Mutations of an antibody Fv against an Acetobacteraceae carrier domain-containing protein

Target (possibly a single domain of the protein): MRPSLSAIASIIRHMLCDGSLAITADTQFADLPGWDDMDLMRIVDEAECHFDVQFNLTEFDRLATVGDLLLAAVSKQVLAAA

Starting Fv: VH: QVQLQQSRAELARPGASVKMSCKASGYTFTSYAMQWVKQRPGQALEWIGYIKIKDGETKNNQKFKDKATLTADKSSSTAYMQLSSLTSDDSAVYYCARFHRTDAYWGQGTTLTVSS VL: DIVLTQSPAILSVTPGDSVSLSCRASQSVRRGLHWYQQRSHESPRLLITYASYSASGIPSRFSGNGSGTDFTLNINSVETEDFGMYFCQQSDNKPYTFGGGTKLEIK

Folding the sequences together gives this model.
């Protein structure tokens, strides 16, 4: 599956059980309603499965915004294709 | 350098309320949730809930919904937990904690003893 | 609530032994499983997060593996400072829950 903002937004809305969440690339994970820091791995796990990528610890530690996750997923697919 | 300094041990009577504190330093207080955990001797730890400091949103384990009230004061970088209608089952060590990815920082714990 | 069952309850070993501690979840928690050490009269210390990632400053003799329902903490060549309690904790579903612990004690 090709990474996209809409795909990541769908993952987040599903995981937080809130289909109405307004999500952009600038959305901070910490600002999401119902979010705490332990929810990040749930979303990362689903994104890894959906996009068929695996993130390392450094990449995981850098994720602050939804756009960060999108860019990380794109970068991992580019490297895997090479 | 992240530090969570909890208030001193409390001794209370059944039916009373107590409010314990957790003062944070070494990080941007408003950027993280503060978690609270209960530990009774010889028993598993129990997650009480968290408060998101930035907006005050709380999430409590249903078990503690009517027992624990979580608040925070941004200006003093201090989180609070109030326990109400105390019983002997509330006698425990209570921790505040900040979880973030591969890091977990815990306060030293506040011991509460409830006795008649 | 997801129940985490740790075994054995007590593990008696000699320094230098290698040991494995088990944590089993009542339903899948995917990789949302964490290991803590708690020495007597201390607060918990995170060892392993998300099943297999080492926390900052944790000696390499600690490692974790597993996913889904079955998880293992490995301690290679136990040192005297390692004796104490070990807990697993899941973060895949709220409420977050903890295992009952394994006591690692000197034989």
């Amino acid at each position: 599956m090709r990474p996209s903002l809409s795909a990541i937004a769908s993952i987040i809305r599903h995981m937080l059980c809130d289909g109405s969440l307004a999500i952009t690339a600038d959305t901070q994970f910490a600002d999401l309603p119902g979010w705490d820091d332990m929810d990040l791995m749930r979303i990362v796990d689903e994104a890894e499965c959906h996009f068929d990528v695996q993130f390392n610890l450094t990449e995981f530690d850098r994720l602050a915004t939804v756009g960060d996750l999108l860019l990380a997923a794109v970068s991992k697919q580019v490297l895997a294709a090479a | 350098q992240v530090q969570l300094q909890q208030s001193r041990a409390e001794l209370a009577r059944p039916g009373a309320s107590v409010k314990m504190s957790c003062k944070a330093s070494g990080y941007t207080f408003t950027s993280y949730a503060m978690q609270w955990v209960k530990q009774r001797p010889g028993q598993a730890l129990e997650w009480i809930g968290y408060i998101k400091i930035k907006d005050g949103e709380t999430k409590n384990n249903q078990k503690f919904k009517d027992k624990a009230t979580l608040t925070a004061d941004k200006s003093s970088s201090t989180a609070y937990m109030q326990l109400s209608s105390l019983t002997s089952d509330d006698s425990a060590v209570y921790y505040c904690a900040r979880f973030h990815r591969t890091d977990a920082y815990w306060g030293q714990g506040t011991t509460l003893t409830v006795s008649s | 609530d997801i129940v985490l069952t740790q075994s054995p309850a007590i593990l008696s070993v000699t320094p230098g032994d290698s040991v494995s501690l088990s944590c089993r979840a009542s339903q899948s928690v995917r990789r949302g499983l964490h290991w803590y050490q708690q020495r007597s009269h201390e607060s918990p210390r995170l060892l392993i997060t998300y099943a297999s990632y080492s926390a900052s400053g944790i000696p390499s003799r600690f490692s974790g593996n597993g996913s889904g329902t079955d998880f293992t903490l490995n301690i290679n060549s136990v040192e005297t400072e390692d004796f104490g309690m070990y807990f697993c904790q899941q973060s895949d579903n709220k409420p977050y829950t903890f295992g009952g612990g394994t006591k690692l004690e000197i034989k």

The site is largely helical, with a loop running from target Leu32 to Asp36. It combines acidic residues (Asp31, Asp36, Asp37, Asp39, Asp45, Glu46, Glu48 and Asp61) and the basic Arg42 with the hydrophobic Met38, Leu40, Met41, Leu57 and Phe60. All structures are computed, and every change in binding reflects how a structure prediction model rates the interface, with nothing measured.

Antibody residues are marked VH or VL and numbered sequentially along each chain, without an antibody numbering scheme. Residues with no chain mark belong to the target. Each mutant is compared with the template, the best design up to that point, which is initially the starting Fv.

1. VH Thr102Asp, in CDR-H3, leaves predicted binding about the same. The aspartate rests against Leu57 as the threonine does, but brings a negative charge close to Asp61. VL Thr49 also comes into contact with Leu57. Any repulsion seems to be mild or offset, and the template is unchanged.

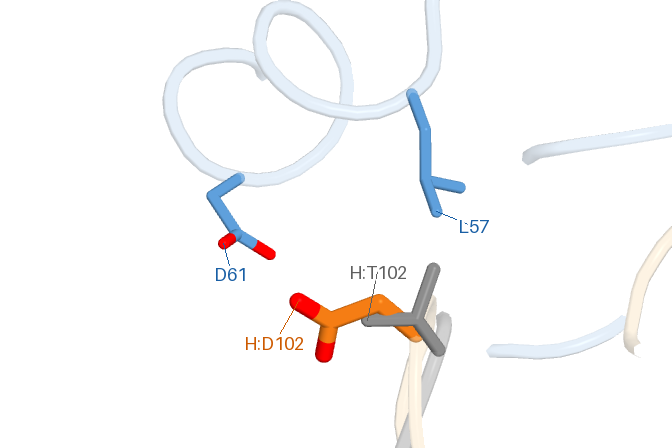
VH Thr102Asp beside target Leu57 and Asp61, with the old side chain in gray, the new one in orange and target residues in blue. These views use one predicted model apiece and draw its polar contacts as dashes; the text follows the consensus of the predictions, so the two can differ.

2. With VH Thr102His, the Fv is about as likely to bind as the template, by the model. The side chain leaves Leu57 to lie against Asp61 and hydrogen bond with it, while VH His100 gains contact with Asp37. Trading a hydrophobic contact for a polar one appears to bring no net benefit, and the threonine stays.

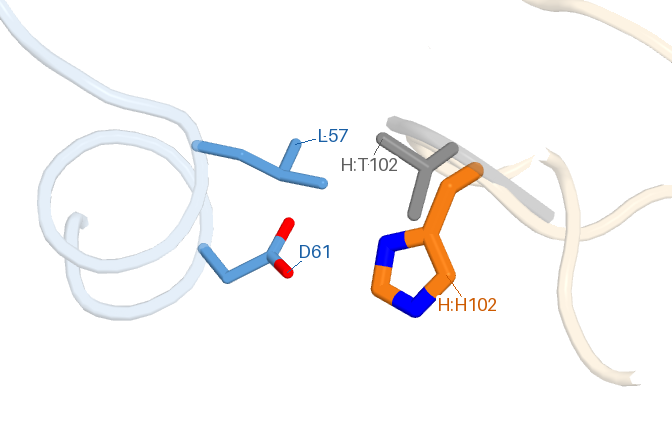
VH Thr102His with target Leu57 and Asp61.

3. VL Tyr50Ile in CDR-L2, together with VL Lys94Glu in CDR-L3, is expected to reduce affinity greatly. In the template, the tyrosine covers Met41 and Phe60, and the lysine forms salt bridges with Asp36 and Asp39, although it also lies near Arg42. The mutant cannot be placed reliably on the target, so its contacts are unknown. Losing a broad aromatic surface and facing aspartates with a negative charge are both plausible causes, but their effects cannot be separated. Neither mutation is kept.

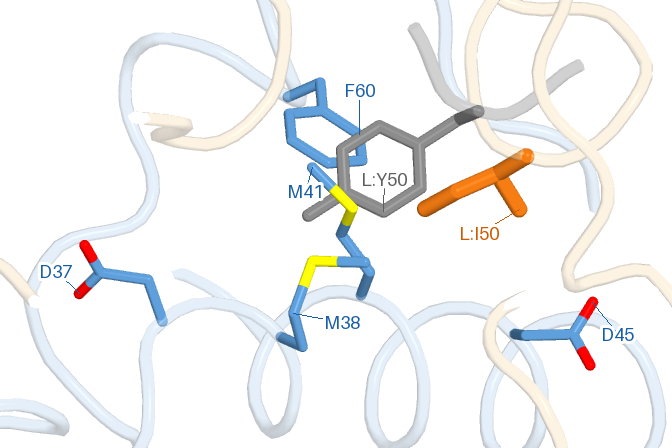
VL Tyr50Ile with target Asp37, Met38, Met41, Asp45 and Phe60.

4. VL Lys94Arg is expected to have little effect on affinity. Arginine preserves the salt bridges to Asp36 and Asp39, remains near the like charge of Arg42, and adds a hydrogen bond to the Gly34 backbone. VH His100 again gains contact with Asp37. Either basic residue seems to suit this acidic patch, and the template retains lysine.

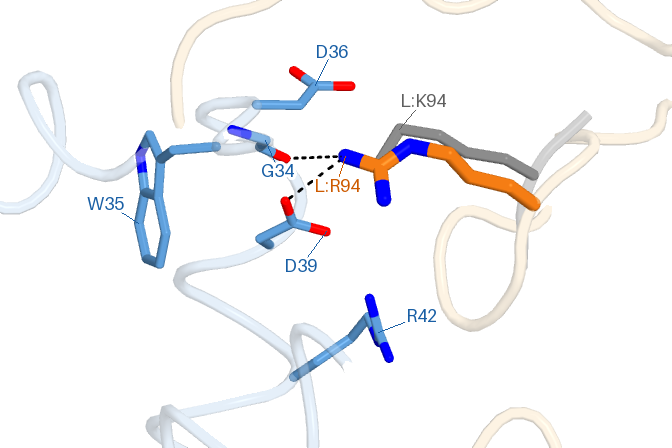
VL Lys94Arg with target Gly34, Trp35, Asp36, Asp39 and Arg42.

5. The CDR-H3 double mutant VH His100Ala and VH Thr102Leu shows stronger predicted binding. Position 100 only grazes Asp37, whether it holds histidine or alanine. At position 102, the threonine's contact with Leu57 gives way to leucine packing against Phe60 and Asp61, and VH Tyr32 now meets Asp37. A larger nonpolar side chain could suit the Phe60 surface, and a smaller residue at position 100 could let the loop settle, but this comparison credits neither alone. The double mutant becomes the template.

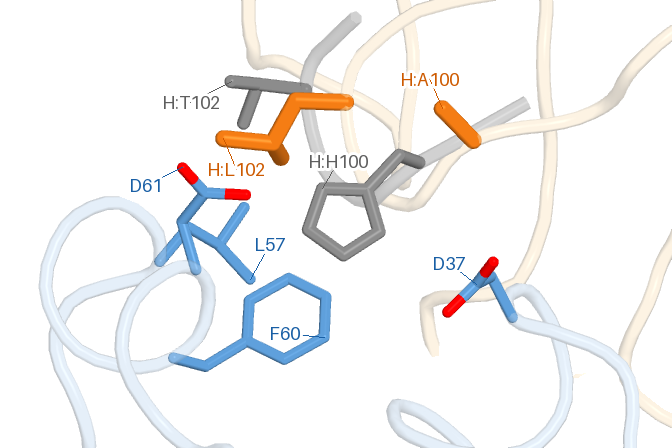
VH His100Ala and VH Thr102Leu with target Asp37, Leu57, Phe60 and Asp61.

6. For VL Ser91Ala, in CDR-L3, predicted binding is essentially unchanged. Both small side chains sit against Met38, which suggests that the serine hydroxyl contributes little to this nonpolar contact. The mutation is not carried forward.

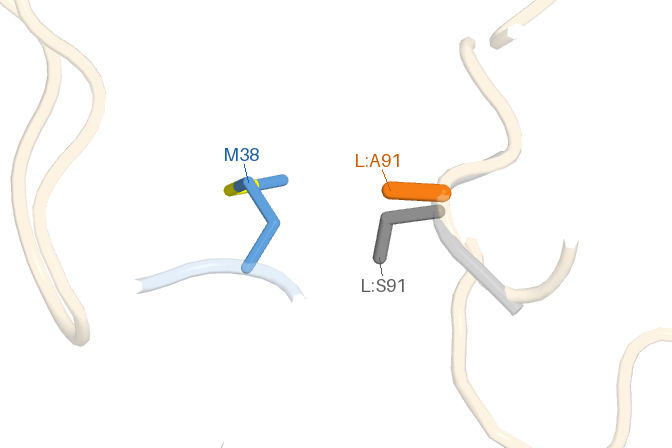
VL Ser91Ala beside target Met38.

7. VH Arg101Ser, in CDR-H3, makes the Fv less likely to bind, by the model. The template's arginine lies along Asp37, Leu40 and Phe60, forms a salt bridge with Asp37, and hydrogen bonds to the backbone of Phe60, Asp61 and Leu63. Serine contacts only Met41. Elsewhere, VL Asp92 gains a salt bridge with Arg42 and VL Lys94 is no longer close to that residue, but these shifts do not compensate. Serine is probably too short to span the hydrophobic surface and reach the backbone oxygens, so arginine remains.

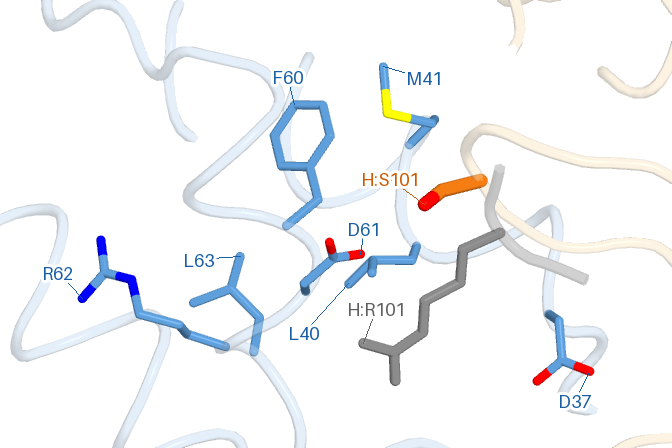
VH Arg101Ser with target Asp37, Leu40, Met41, Phe60, Asp61 and Leu63.

8. Predicted binding is weaker with VH Leu102Gly. The packing against Phe60 and Asp61 disappears, leaving only a marginal contact with Leu57. This suggests that the leucine side chain does useful work, although the flexibility of glycine may also disfavor the bound loop shape. The template keeps leucine.

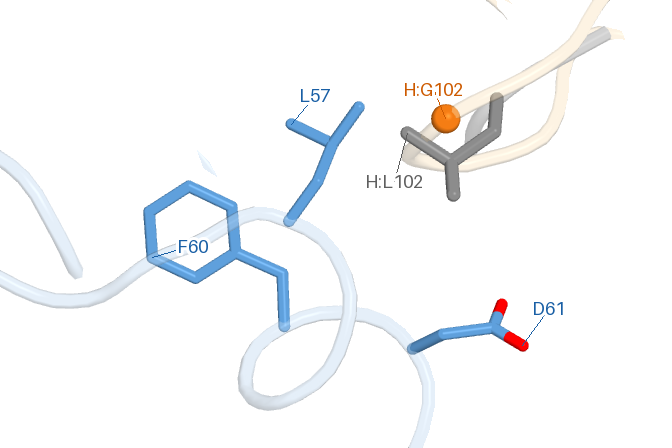
VH Leu102Gly with target Leu57, Phe60 and Asp61.

9. VH Leu102Asp is expected to reduce affinity. Aspartate gives up the packing on Phe60 and Asp61 and places its charge near the Asp61 carboxylate. Since aspartate is level with threonine in mutant 1, the loss here may owe more to removing leucine than to repulsion. Together, the two comparisons suggest that leucine contributes to the gain in mutant 5, though their backgrounds differ at VH position 100. The template is unchanged.

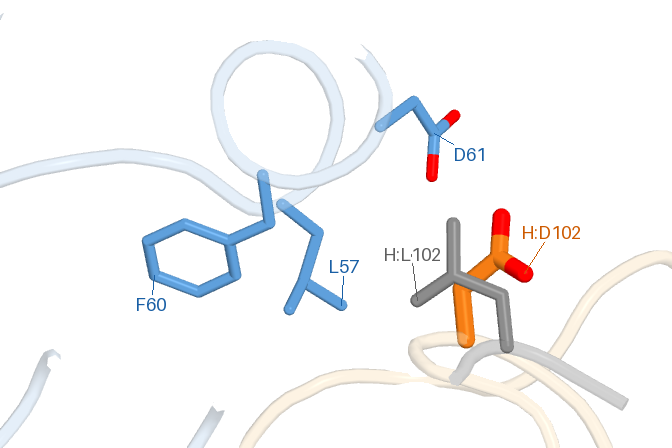
VH Leu102Asp with target Leu57, Phe60 and Asp61.

10. VH Tyr50Phe, in CDR-H2, is expected to enhance affinity. Tyrosine hydrogen bonds to the Gly34 backbone and contacts Asp36, whereas phenylalanine loses that bond and lies along Gly34, Trp35 and Asp36. VL Tyr50 gains a hydrogen bond to the Met38 backbone, while VH Lys52 loses its packing on Trp35 and VH Arg101 its bond to the Asp61 backbone. Removing the hydroxyl may let the ring fit the target loop more closely, which could be worth more than the hydrogen bond. This mutant becomes the template.

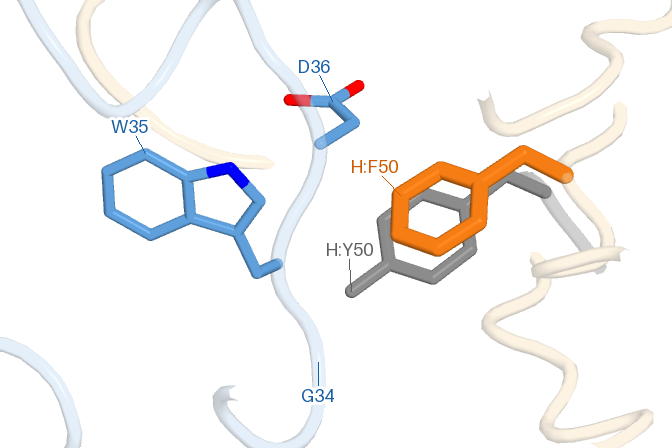
VH Tyr50Phe with target Gly34, Trp35 and Asp36.

11. VL Arg31Ser, in CDR-L1, weakens predicted binding. The arginine rests on Met41 and forms salt bridges with Asp45 and Glu48, while serine scarcely reaches Asp45. This acidic helix face appears to favor a long, positively charged side chain, whose aliphatic stem can also cover the methionine. The mutation is discarded.

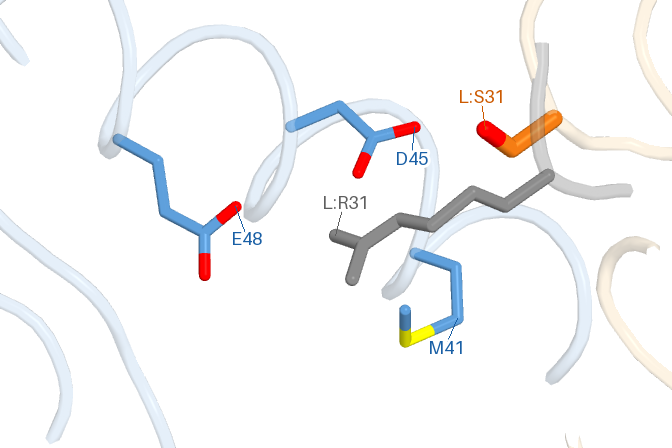
VL Arg31Ser with target Met41, Asp45 and Glu48.

12. Combining VH Phe50Leu with VL Tyr96Trp, in CDR-L3, gives an Fv that is less likely to bind, by the model. Leucine keeps the contact with Asp36 but not those with Gly34 and Trp35. Tryptophan still meets Met38 but loses the tyrosine's packing and hydrogen bond with Asp36. The salt bridge between VH Arg101 and Asp37 also disappears. Both mutations loosen the hold on the target loop, so either or both could be responsible, and neither is retained.

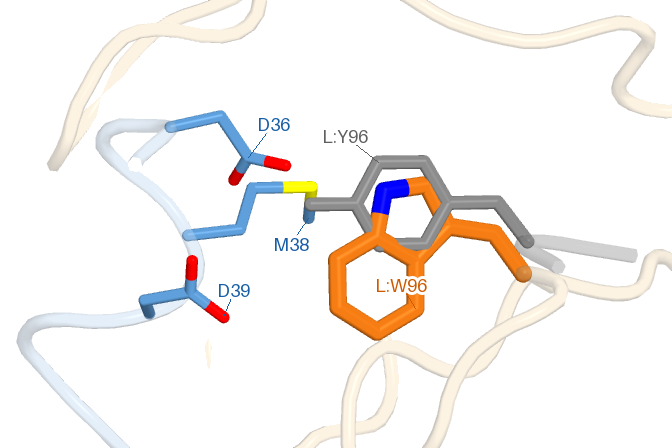
VL Tyr96Trp with target Asp36, Met38 and Asp39.

13. With VH Arg101Lys, predicted binding is stronger. The template's arginine contacts Asp37, Leu40 and Phe60, with a salt bridge to Asp37 and hydrogen bonds to the Phe60 and Leu63 backbone. Lysine leaves Asp37, lies against Leu40, Phe60 and Asp61, and bonds to the backbone of Asp61 and Leu63. VL Tyr50 also regains contact with Phe60. The Asp37 salt bridge therefore seems dispensable. Taken with the serine result, this suggests that the position needs a long basic side chain, and that the compact tip of lysine fits the backbone oxygens near the helix end better. Lysine is carried into the template.

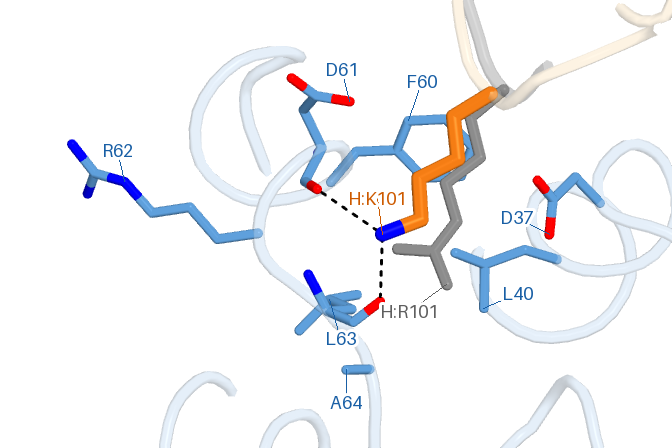
VH Arg101Lys with target Asp37, Leu40, Phe60, Asp61 and Leu63.

14. VL Tyr53Phe, in CDR-L2, makes no appreciable difference to predicted binding. Either ring packs against Leu57, so the hydroxyl appears unimportant in this template. Tyrosine stays.

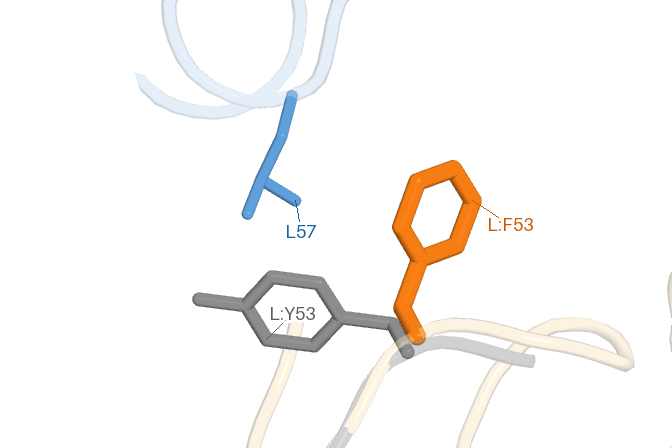
VL Tyr53Phe beside target Leu57.

15. The CDR-L3 mutant VL Asp92Asn is neither more nor less likely to bind, by the model. The hydrogen bond to Arg42 comes from the antibody backbone and survives the substitution. Asparagine removes a like-charge approach to Asp45, but that repulsion seems to cost little. The template keeps aspartate.

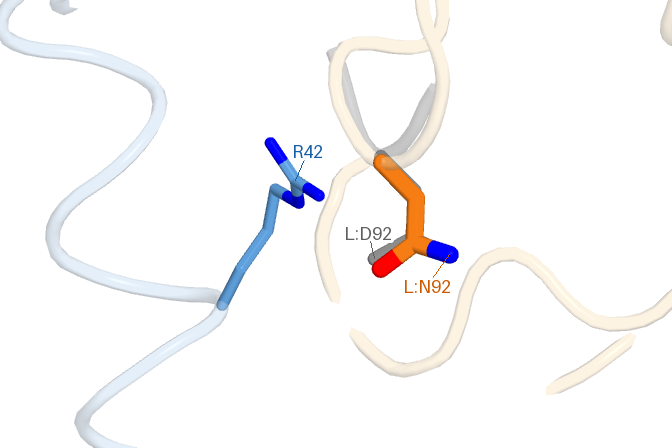
VL Asp92Asn beside target Arg42.

16. VH Ala100Ile is expected to reduce affinity. Like alanine, isoleucine only brushes Asp37, so its own contacts do not explain the result. Elsewhere, VH Leu102 loses its packing on Asp61 and VL Arg30 its salt bridge with Asp45. The bulky, branched side chain may disturb CDR-H3 and shift the pose slightly. Alanine is retained.

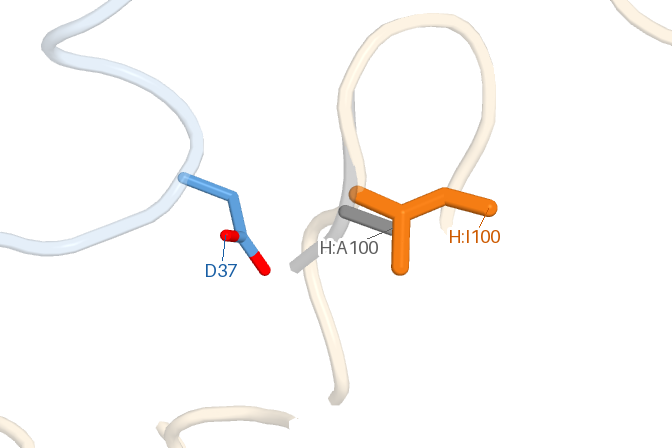
VH Ala100Ile beside target Asp37.

17. When VH Leu102Asp is paired with VL Tyr53Arg, predicted binding is much weaker. In the template, the leucine contacts Leu57, Phe60 and Asp61, and the tyrosine also rests on Leu57. In the mutant, the aspartate hardly reaches Leu57 and the arginine instead forms a salt bridge with Glu48. VH Lys101 moves from Leu40 to Met41 and loses its bonds to the Asp61 and Leu63 backbone, while VH Tyr32 and the VH Ala33 backbone engage Asp37. Stripping hydrophobic contacts from this patch appears to displace CDR-H3. The aspartate is already unfavorable alone in mutant 9, but on an earlier template, so the arginine's share is uncertain. Neither mutation is kept.

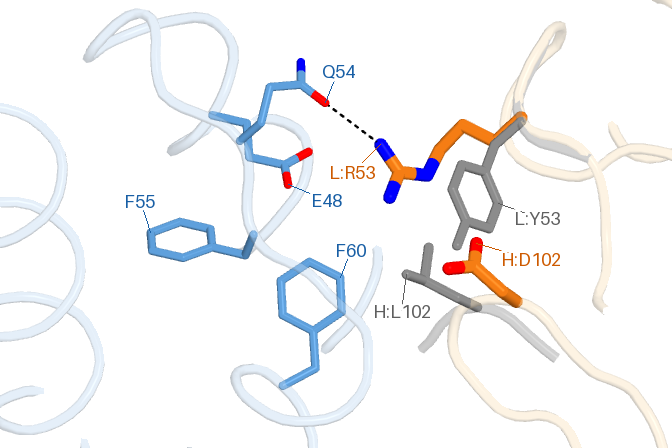
VH Leu102Asp and VL Tyr53Arg with target Glu48, Gln54, Phe55 and Phe60, with the old Fv laid onto the new pose.

18. VH Ala33Arg, in CDR-H1, leaves the Fv less likely to bind, by the model. Alanine makes only a glancing contact with Asp36, whereas arginine packs against Trp35 and hydrogen bonds to the backbone of Ala30 and Trp35. However, VH Lys52 loses its bonds to the Ala30 and Leu32 backbone and shifts to that of Asp31, and VL Arg30 loses its packing on Asp45. The arginine probably competes for a site that the lysine already fills. The template is unchanged.

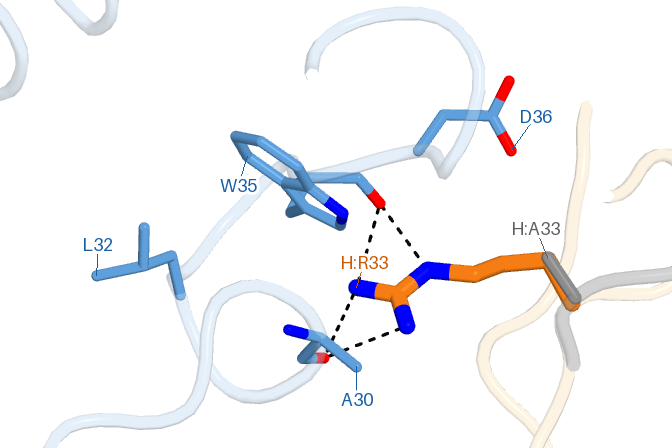
VH Ala33Arg with target Ala30, Leu32, Trp35 and Asp36.

The best design overall is mutant 13, which carries VH Tyr50Phe, VH His100Ala, VH Arg101Lys and VH Thr102Leu, with VL unaltered. Its predicted binding is much stronger than that of the starting Fv, and its interface is modelled with confidence.

Final Fv: VH: QVQLQQSRAELARPGASVKMSCKASGYTFTSYAMQWVKQRPGQALEWIGFIKIKDGETKNNQKFKDKATLTADKSSSTAYMQLSSLTSDDSAVYYCARFAKLDAYWGQGTTLTVSS VL: DIVLTQSPAILSVTPGDSVSLSCRASQSVRRGLHWYQQRSHESPRLLITYASYSASGIPSRFSGNGSGTDFTLNINSVETEDFGMYFCQQSDNKPYTFGGGTKLEIK

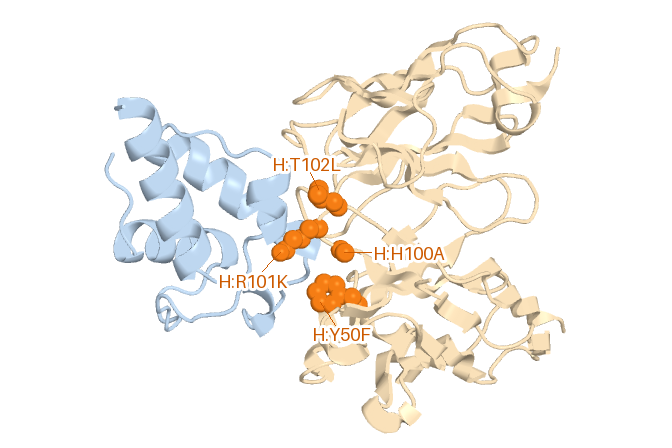
The final complex, with the target in pale blue, the Fv in pale orange and the side chains that differ from the start as orange spheres.

On this target, the predictions favor close packing on the hydrophobic patches, combined with long basic side chains that reach carboxylates or backbone oxygens. CDR-H3 does best with lysine at VH 101, crossing Leu40 and Phe60 to the Asp61 and Leu63 backbone, and leucine at VH 102, covering Leu57, Phe60 and Asp61. Phenylalanine is preferred at VH 50, against Gly34 to Asp36, and arginine at VL 31, facing Asp45 and Glu48. Lysine or arginine suits VL 94 near Asp39, either tyrosine or phenylalanine suits VL 53, serine or alanine suits VL 91, and VL 92 accepts aspartate or asparagine. VL Tyr50 on Met41 and Phe60 and VL Tyr96 on Asp36 and Met38 are worth preserving, although each is changed only in a double mutant. VH Lys52 at the Ala30 and Leu32 backbone and VH Phe99 on Met38 also support the modelled interface, but are never varied.

The predictions disfavor shortening VH 101 or VL 31 to serine, replacing VH Leu102 with glycine or aspartate, and enlarging the alanines at VH 33 and VH 100 to arginine and isoleucine, respectively. An acidic residue at VL 94 is suspect, though untested alone. An added hydrogen bond or salt bridge is not enough to improve predicted binding, particularly when it displaces existing packing or a well-placed neighbor.